The target is a type II toxin-antitoxin system mRNA interferase toxin of the RelE/StbE family.

Target sequence: MIIEFSPKCQKSLIKIKKKNKSLFDKLEKQLLLFQKIPNHPSLRLHKLGGVQVDSWSISIDMSYRLLFYYRPVGQEKRIVFFAVGKHEEVYK

Starting nanobody, numbered sequentially along the chain: EVQLVESGGGLVQTGDSLRLSCAASGSAFSLYSVAWFRQAPGKQRELVARVFPFGMTLYADFAKVRFTISRDTAKQTVYLQMSSLRPEDTAVYYCAVYTDTGTYWGQGTQVTVSS

All structures and binding outcomes here are computed, not measured.

The first mutant combines R50→L and G55→S in the binder's CDR2 with T99→V in CDR3, and is predicted to grip the target far more loosely than the starting design does. Originally, R50 hydrogen-bonds to the backbone of target I3, G55 grazes target K17, and T99 has a backbone hydrogen bond with target R78. The mutant cannot be placed reliably on the target. A leucine side chain cannot donate arginine's hydrogen bond, which may contribute, but the three edits cannot be judged separately. The starting design remains the current lead.

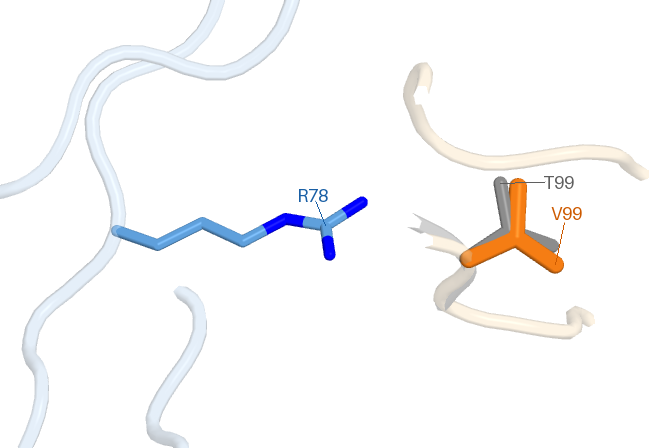
T99→V near target R78, with the mutant laid onto the earlier pose, the old side chain in gray, the new one in orange and the target residue in blue. Throughout, dashed lines are the polar contacts of just the one model drawn; the discussion ignores those that don't recur across predictions.

Given L31→Y in CDR1, with T99→G and D100→W in CDR3, the next mutant is expected to surpass the current lead in binding. Whereas L31 has no consistent partner, Y31 rests against target P7 and forms a backbone hydrogen bond with target Q10. G99 keeps the backbone bond to target R78. D100 only skims target R71, V73 and R78, but W100 lies against R71 and makes a backbone hydrogen bond with it.

Elsewhere, binder P53, F54 and Y98 gain packing with target Q10, F24 and R78, respectively. Binder M56 leaves target F24, and binder G102 and T103 lose their hydrogen bonds to target R78 and E76. Aromatic faces suit both proline rings and arginine side chains, so the new rings plausibly help, though the gain belongs to the edits as a group. All three are carried forward.

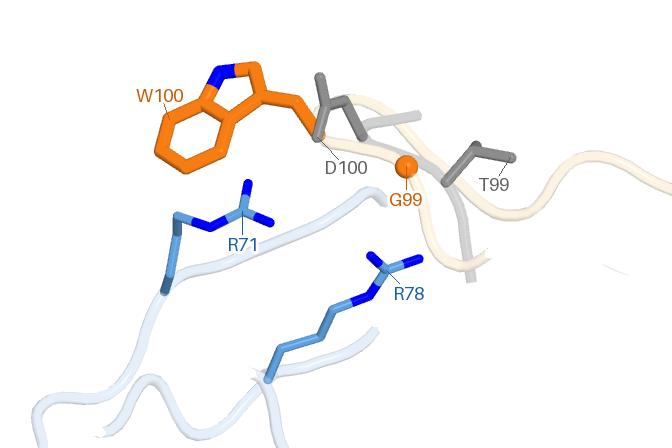
D100→W and T99→G, with target R71 and R78.

Predicted affinity for the T57→V mutant stays about the same. This CDR2 threonine only brushes target E28, and the similarly shaped valine brushes target E28 and L32, while binder L58 gains packing against L32. The threonine hydroxyl seems to matter little at this edge of the interface. The edit is not kept.

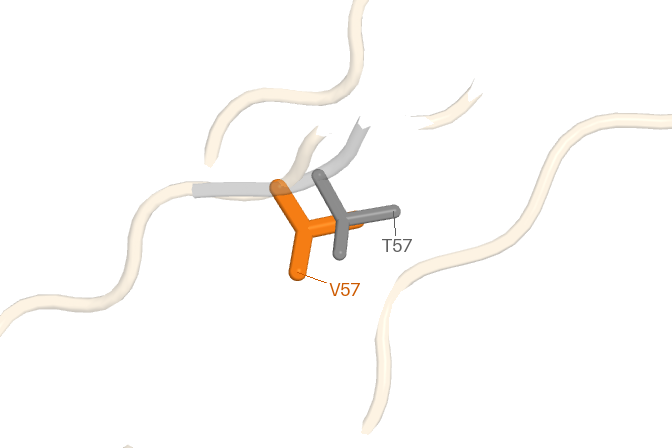
T57→V, with no target residue close enough to be drawn.

Once G55→T is in the sequence, computed affinity is far lower. G55 makes only glancing contact with target K17, yet with threonine no dependable binding pose emerges. So faint a contact does not explain the loss. Glycine may permit a bend in CDR2, or a close approach to the target, that a larger residue prevents, which would also fit the earlier mutant containing G55→S.

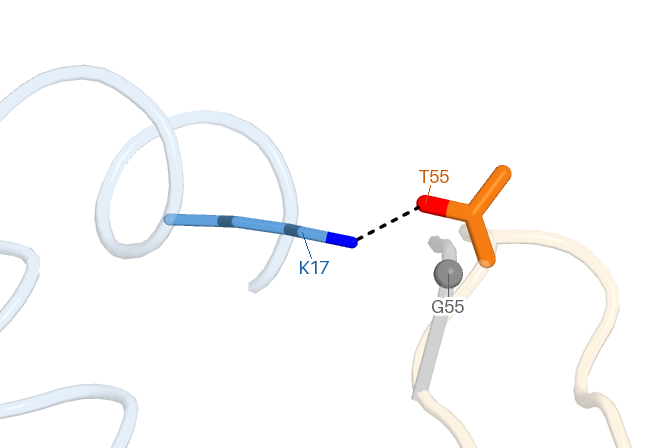
G55→T, with target K17.

With Y31→W, the binder is predicted to hold the target more loosely than the current lead does. Tryptophan keeps the backbone hydrogen bond to target Q10, but packs against target Q10 and K11 in place of P7. Binder Y98 also loses its packing with target R78. The larger ring appears to trade a well-matched contact for less useful ones with flexible polar side chains.

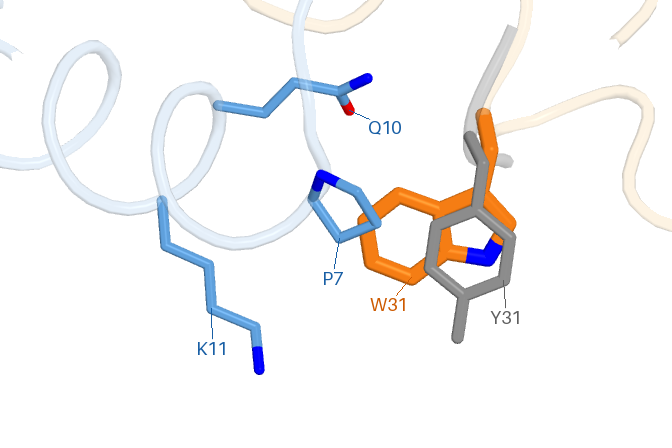
Y31→W, with target P7, Q10 and K11.

Given F52→I in CDR2, the mutant is expected to fall far short of the current lead. F52 lies against I3 and F5, hydrophobic residues on a target strand, and the isoleucine mutant has no well-defined position on the target. Hydrophobicity alone seems insufficient here: a shorter, branched side chain probably cannot cover the surface that a flat ring does.

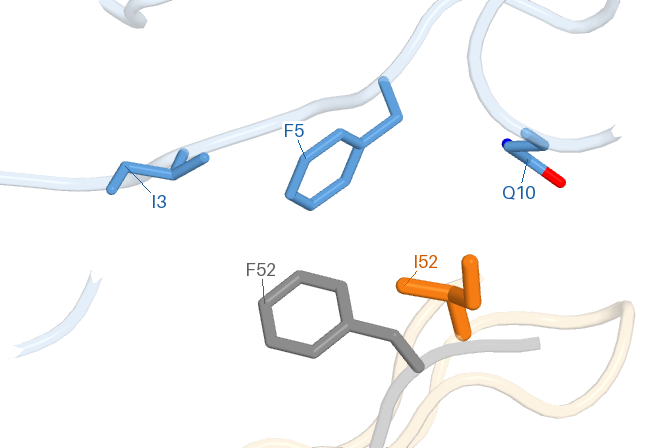
F52→I, with target I3, F5 and Q10.

Predicted affinity for the Y98→S mutant drops sharply. In CDR3, Y98 packs against target I2 and R78, and with serine the arrangement of the complex becomes uncertain. Serine offers a hydroxyl but little of tyrosine's reach or surface, so it is unlikely to bridge these two residues.

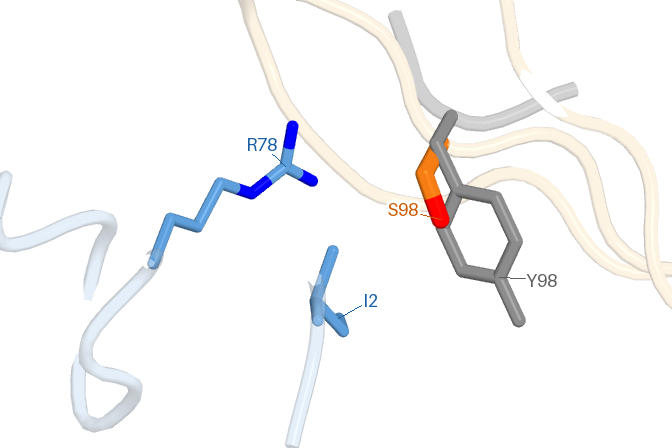
Y98→S, with target I2 and R78.

Once M56→F is in CDR2, modelled affinity is higher. Methionine packs against E28 and L31 on a target helix, and phenylalanine keeps both while reaching L32 as well. A rigid, broad ring probably covers the adjacent leucines more fully, and has less flexibility to lose on binding. This edit is carried forward into the current lead.

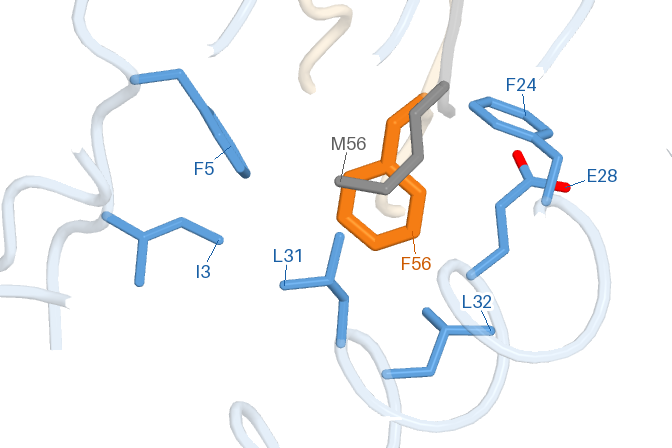
M56→F, with target I3, F5, F24, E28, L31 and L32.

After Y31→F, the binder's predicted grip is looser than that of the current lead. Like tyrosine, phenylalanine rests on target P7 and makes the backbone hydrogen bond to target Q10, so the contacts do not explain the decline. The missing hydroxyl may matter for solvation or for the shape of the loop.

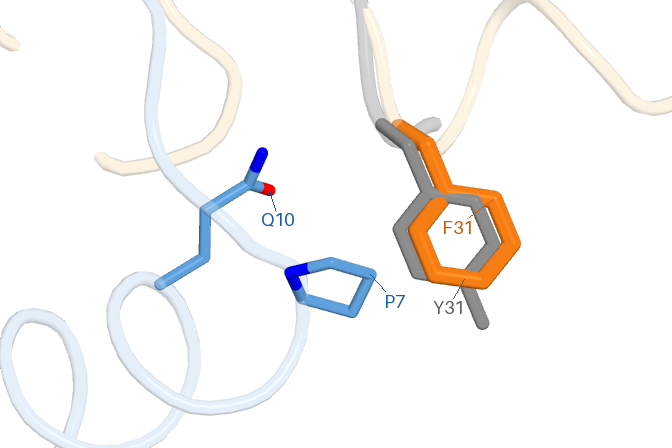
Y31→F, with target P7 and Q10.

Given F52→V, F54→V and Y98→F together, the mutant is expected to bind far less well than the current lead. In the lead, F52 covers target I3 and F5, and Y98 meets target I2 and R78. F54 sits among target F5, L13 and F24, with a backbone hydrogen bond to target K17. No trustworthy pose is found for the mutant. Removing two rings from one hydrophobic patch is a likely cause, although the edit at 98 may also contribute.

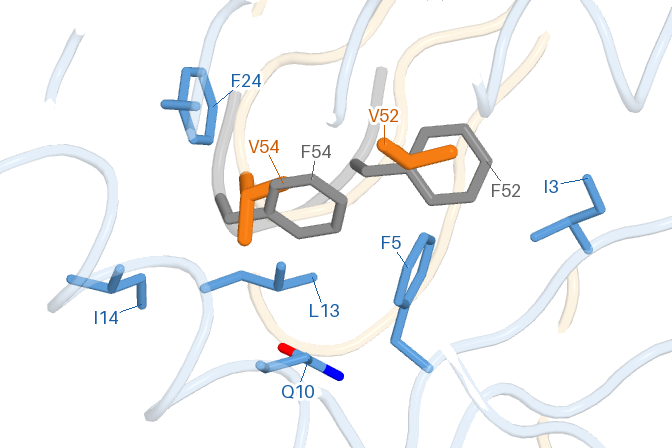
F54→V and F52→V, with target I3, F5, Q10, L13, I14 and F24.

Computed affinity for the T103→W mutant goes down steeply. In the current lead, this CDR3 threonine hydrogen-bonds to target R78, whereas tryptophan finds no lasting contact. Binder Y98 gains packing with target E4 and a hydrogen bond to R78, evidently without making up the difference. A small polar residue seems better suited to this position than a bulky ring with nothing to rest on.

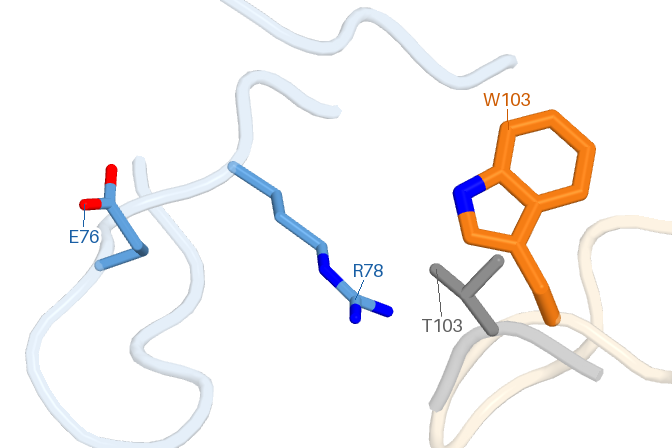
T103→W, with target E76 and R78.

With S30→P, F52→W and G102→A in the sequence, predicted affinity is essentially unchanged. Before and after, binder position 30 only grazes target Q10, and position 102 grazes target V73 and R78. W52 preserves the packing on target I3 and F5, adds a hydrogen bond to the I3 backbone, and reaches target Q35, which binder L58 relinquishes. Position 52 thus appears to accept a larger aromatic residue, although gains and losses among the edits could cancel. None is kept.

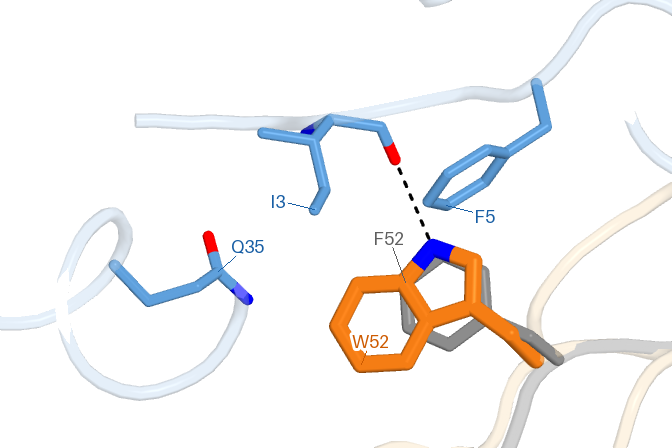
F52→W, with target I3, F5 and Q35.

Once Y31→D, Y98→Q and G99→P are made, the binder is predicted to grip far more loosely than the current lead does. The edits remove the ring that meets target P7 and the ring that meets target I2 and R78. They also put proline, which restricts the backbone and lacks an amide hydrogen, where glycine has a backbone bond to R78. Any of these could explain why the mutant has no convincing pose.

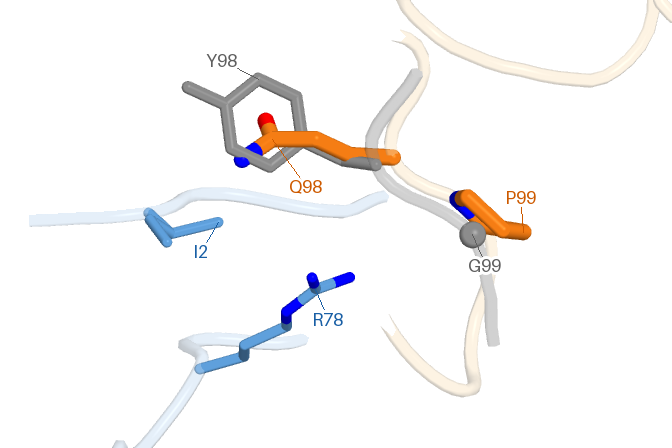
Y98→Q and G99→P, with target I2 and R78.

Given S30→D, Y31→S and F54→Y, the mutant is expected to trail the current lead by a wide margin. Neither D30 nor S31 keeps a stable contact, so their predecessors' contacts with target P7 and Q10 disappear. Y54 packs against target Q10, giving up F54's contacts with target F5, L13, F24 and K17. Binder F56 gains target F24 but loses L32, and binder P53 and L58 lose target Q10 and Q35. The added hydroxyl at 54 may be hard to bury in a nonpolar pocket, but the loss of Y31 could matter as much.

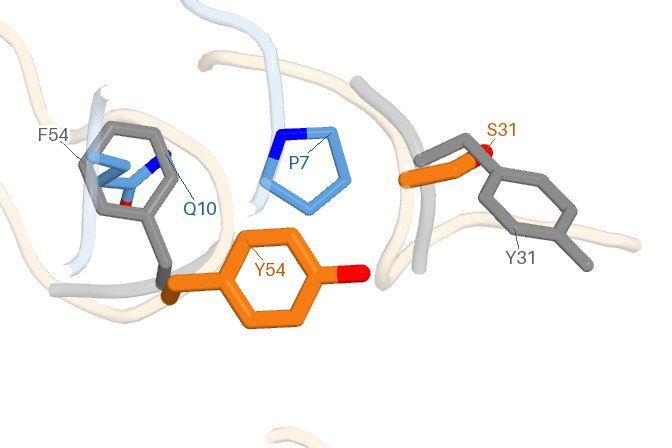
F54→Y and Y31→S, with target P7 and Q10 and the old binder laid onto the new pose.

Predicted affinity for the F54→I mutant falls a long way. Phenylalanine occupies the pocket formed by target F5, L13 and F24, and with isoleucine the binder cannot be positioned with any certainty. This single edit isolates position 54 and suggests that the pocket needs the ring's length and shape as well as its nonpolar character.

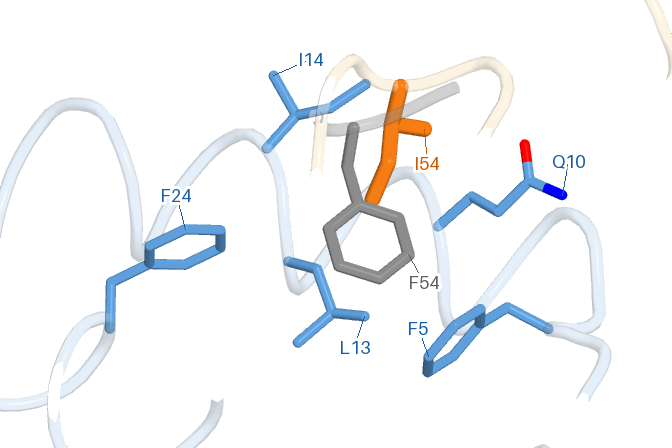
F54→I, with target F5, Q10, L13, I14 and F24.

Once F54→I is combined with F56→W and Y98→F, modelled affinity is far lower than the current lead's. I54 touches target L13, I14 and F24, but lacks the packing on target F5 and the backbone bond to target K17. W56 spreads over target F5, L13, F24, L27, E28 and L31 while leaving L32, and F98 keeps target I2 but loses R78. Tryptophan may be moving into space vacated at 54, but its broad contact does not restore predicted binding.

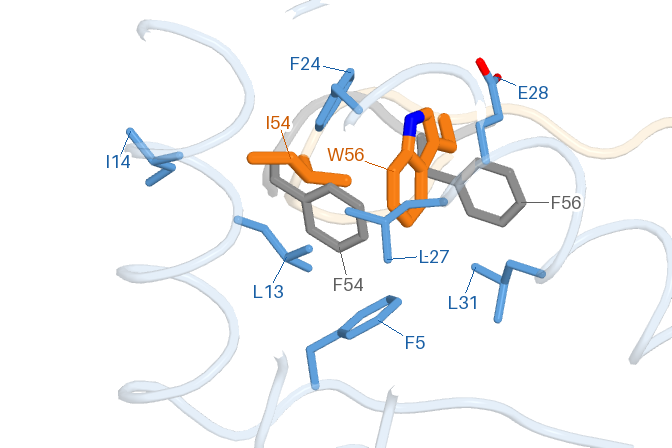
F56→W and F54→I, with target F5, L13, I14, F24, L27, E28 and L31.

With F56→L, the binder is expected to hold the target much more loosely than the current lead does. Leucine still meets target E28, L31 and L32 and also touches target F5, while binder P53 loses its packing on target Q10. These modest shifts hardly account for so large a drop. A flat ring may simply fit the helix more closely than a branched side chain touching the same residues.

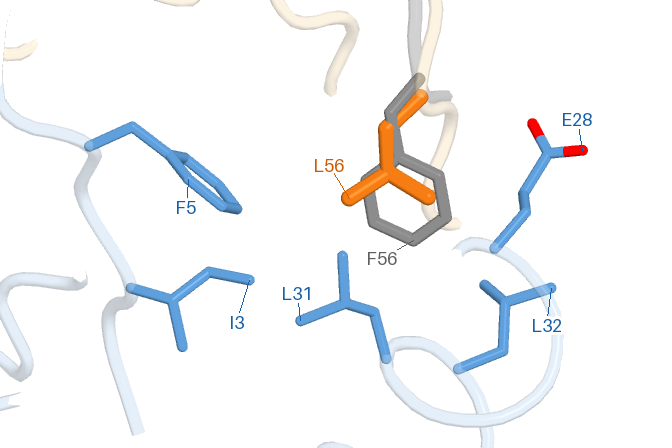
F56→L, with target I3, F5, E28, L31 and L32.

Given F52→V, P53→S and F54→W, the mutant is predicted to fall far below the current lead in binding. V52 keeps target F5 but loses I3, and S53 replaces proline's packing on target Q10 with a hydrogen bond. W54 extends across target F5, Q10, L13, F24, L27 and L31, without the backbone bond to K17. Binder F56 gains target I3 and loses E28, and the hydrogen bonds from binder Y31 to target Q10 and from binder R50 to target I3 vanish. Redistributing bulk along CDR2 probably shifts how the binder sits, though no single edit can be blamed.

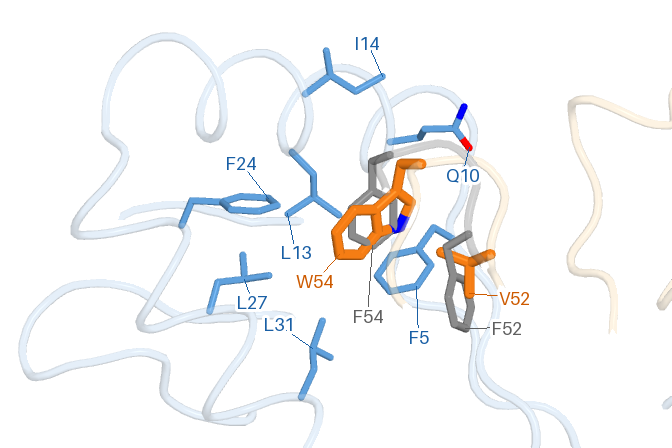
F54→W and F52→V, with target F5, Q10, L13, I14, F24, L27 and L31.

The best design overall carries L31→Y, M56→F, T99→G and D100→W. It is predicted to bind far better than the starting nanobody, and its interface is modelled with confidence.

Final sequence: EVQLVESGGGLVQTGDSLRLSCAASGSAFSYYSVAWFRQAPGKQRELVARVFPFGFTLYADFAKVRFTISRDTAKQTVYLQMSSLRPEDTAVYYCAVYGWTGTYWGQGTQVTVSS

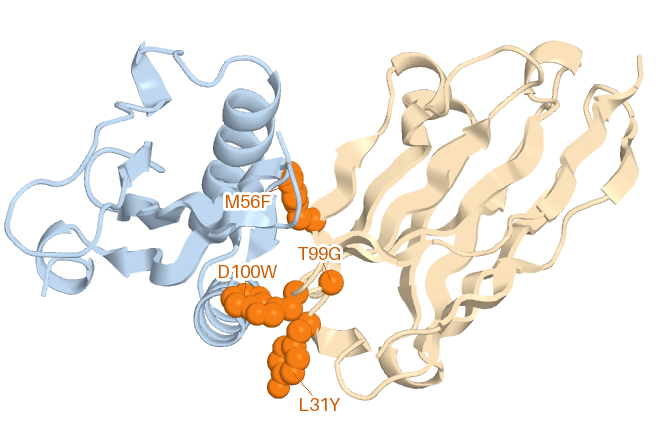
The whole final complex, with the target in pale blue, the binder in pale orange and the side chains that differ from the start as orange spheres.

The predictions favor a binder whose CDR2 lays aromatic rings across the target's hydrophobic strand and helices: position 52 on target I3 and F5, position 54 among target F5, L13 and F24, and position 56 against target E28, L31 and L32. Phenylalanine is the best residue tried at 54 and 56, while 52 also appears to tolerate tryptophan. Around these rings, the favored design keeps glycine at 55, R50 bonded to the backbone of target I3, and P53 and L58 against target Q10 and Q35.

In the other loops, the predictions favor tyrosine at 31 against target P7, ahead of both phenylalanine and tryptophan. Target R78 is held by the ring of binder Y98, a backbone bond with G99 and a hydrogen bond from the small, polar T103, while binder W100 covers target R71. G99 and W100 are supported only as part of a joint change. The edits to avoid, by these predictions, are aliphatic replacements for the CDR2 rings, a side chain at 55, loss of the ring at 98 and bulk at 103. Fit appears to matter more than reach, since a side chain can touch more of this target without improving predicted binding.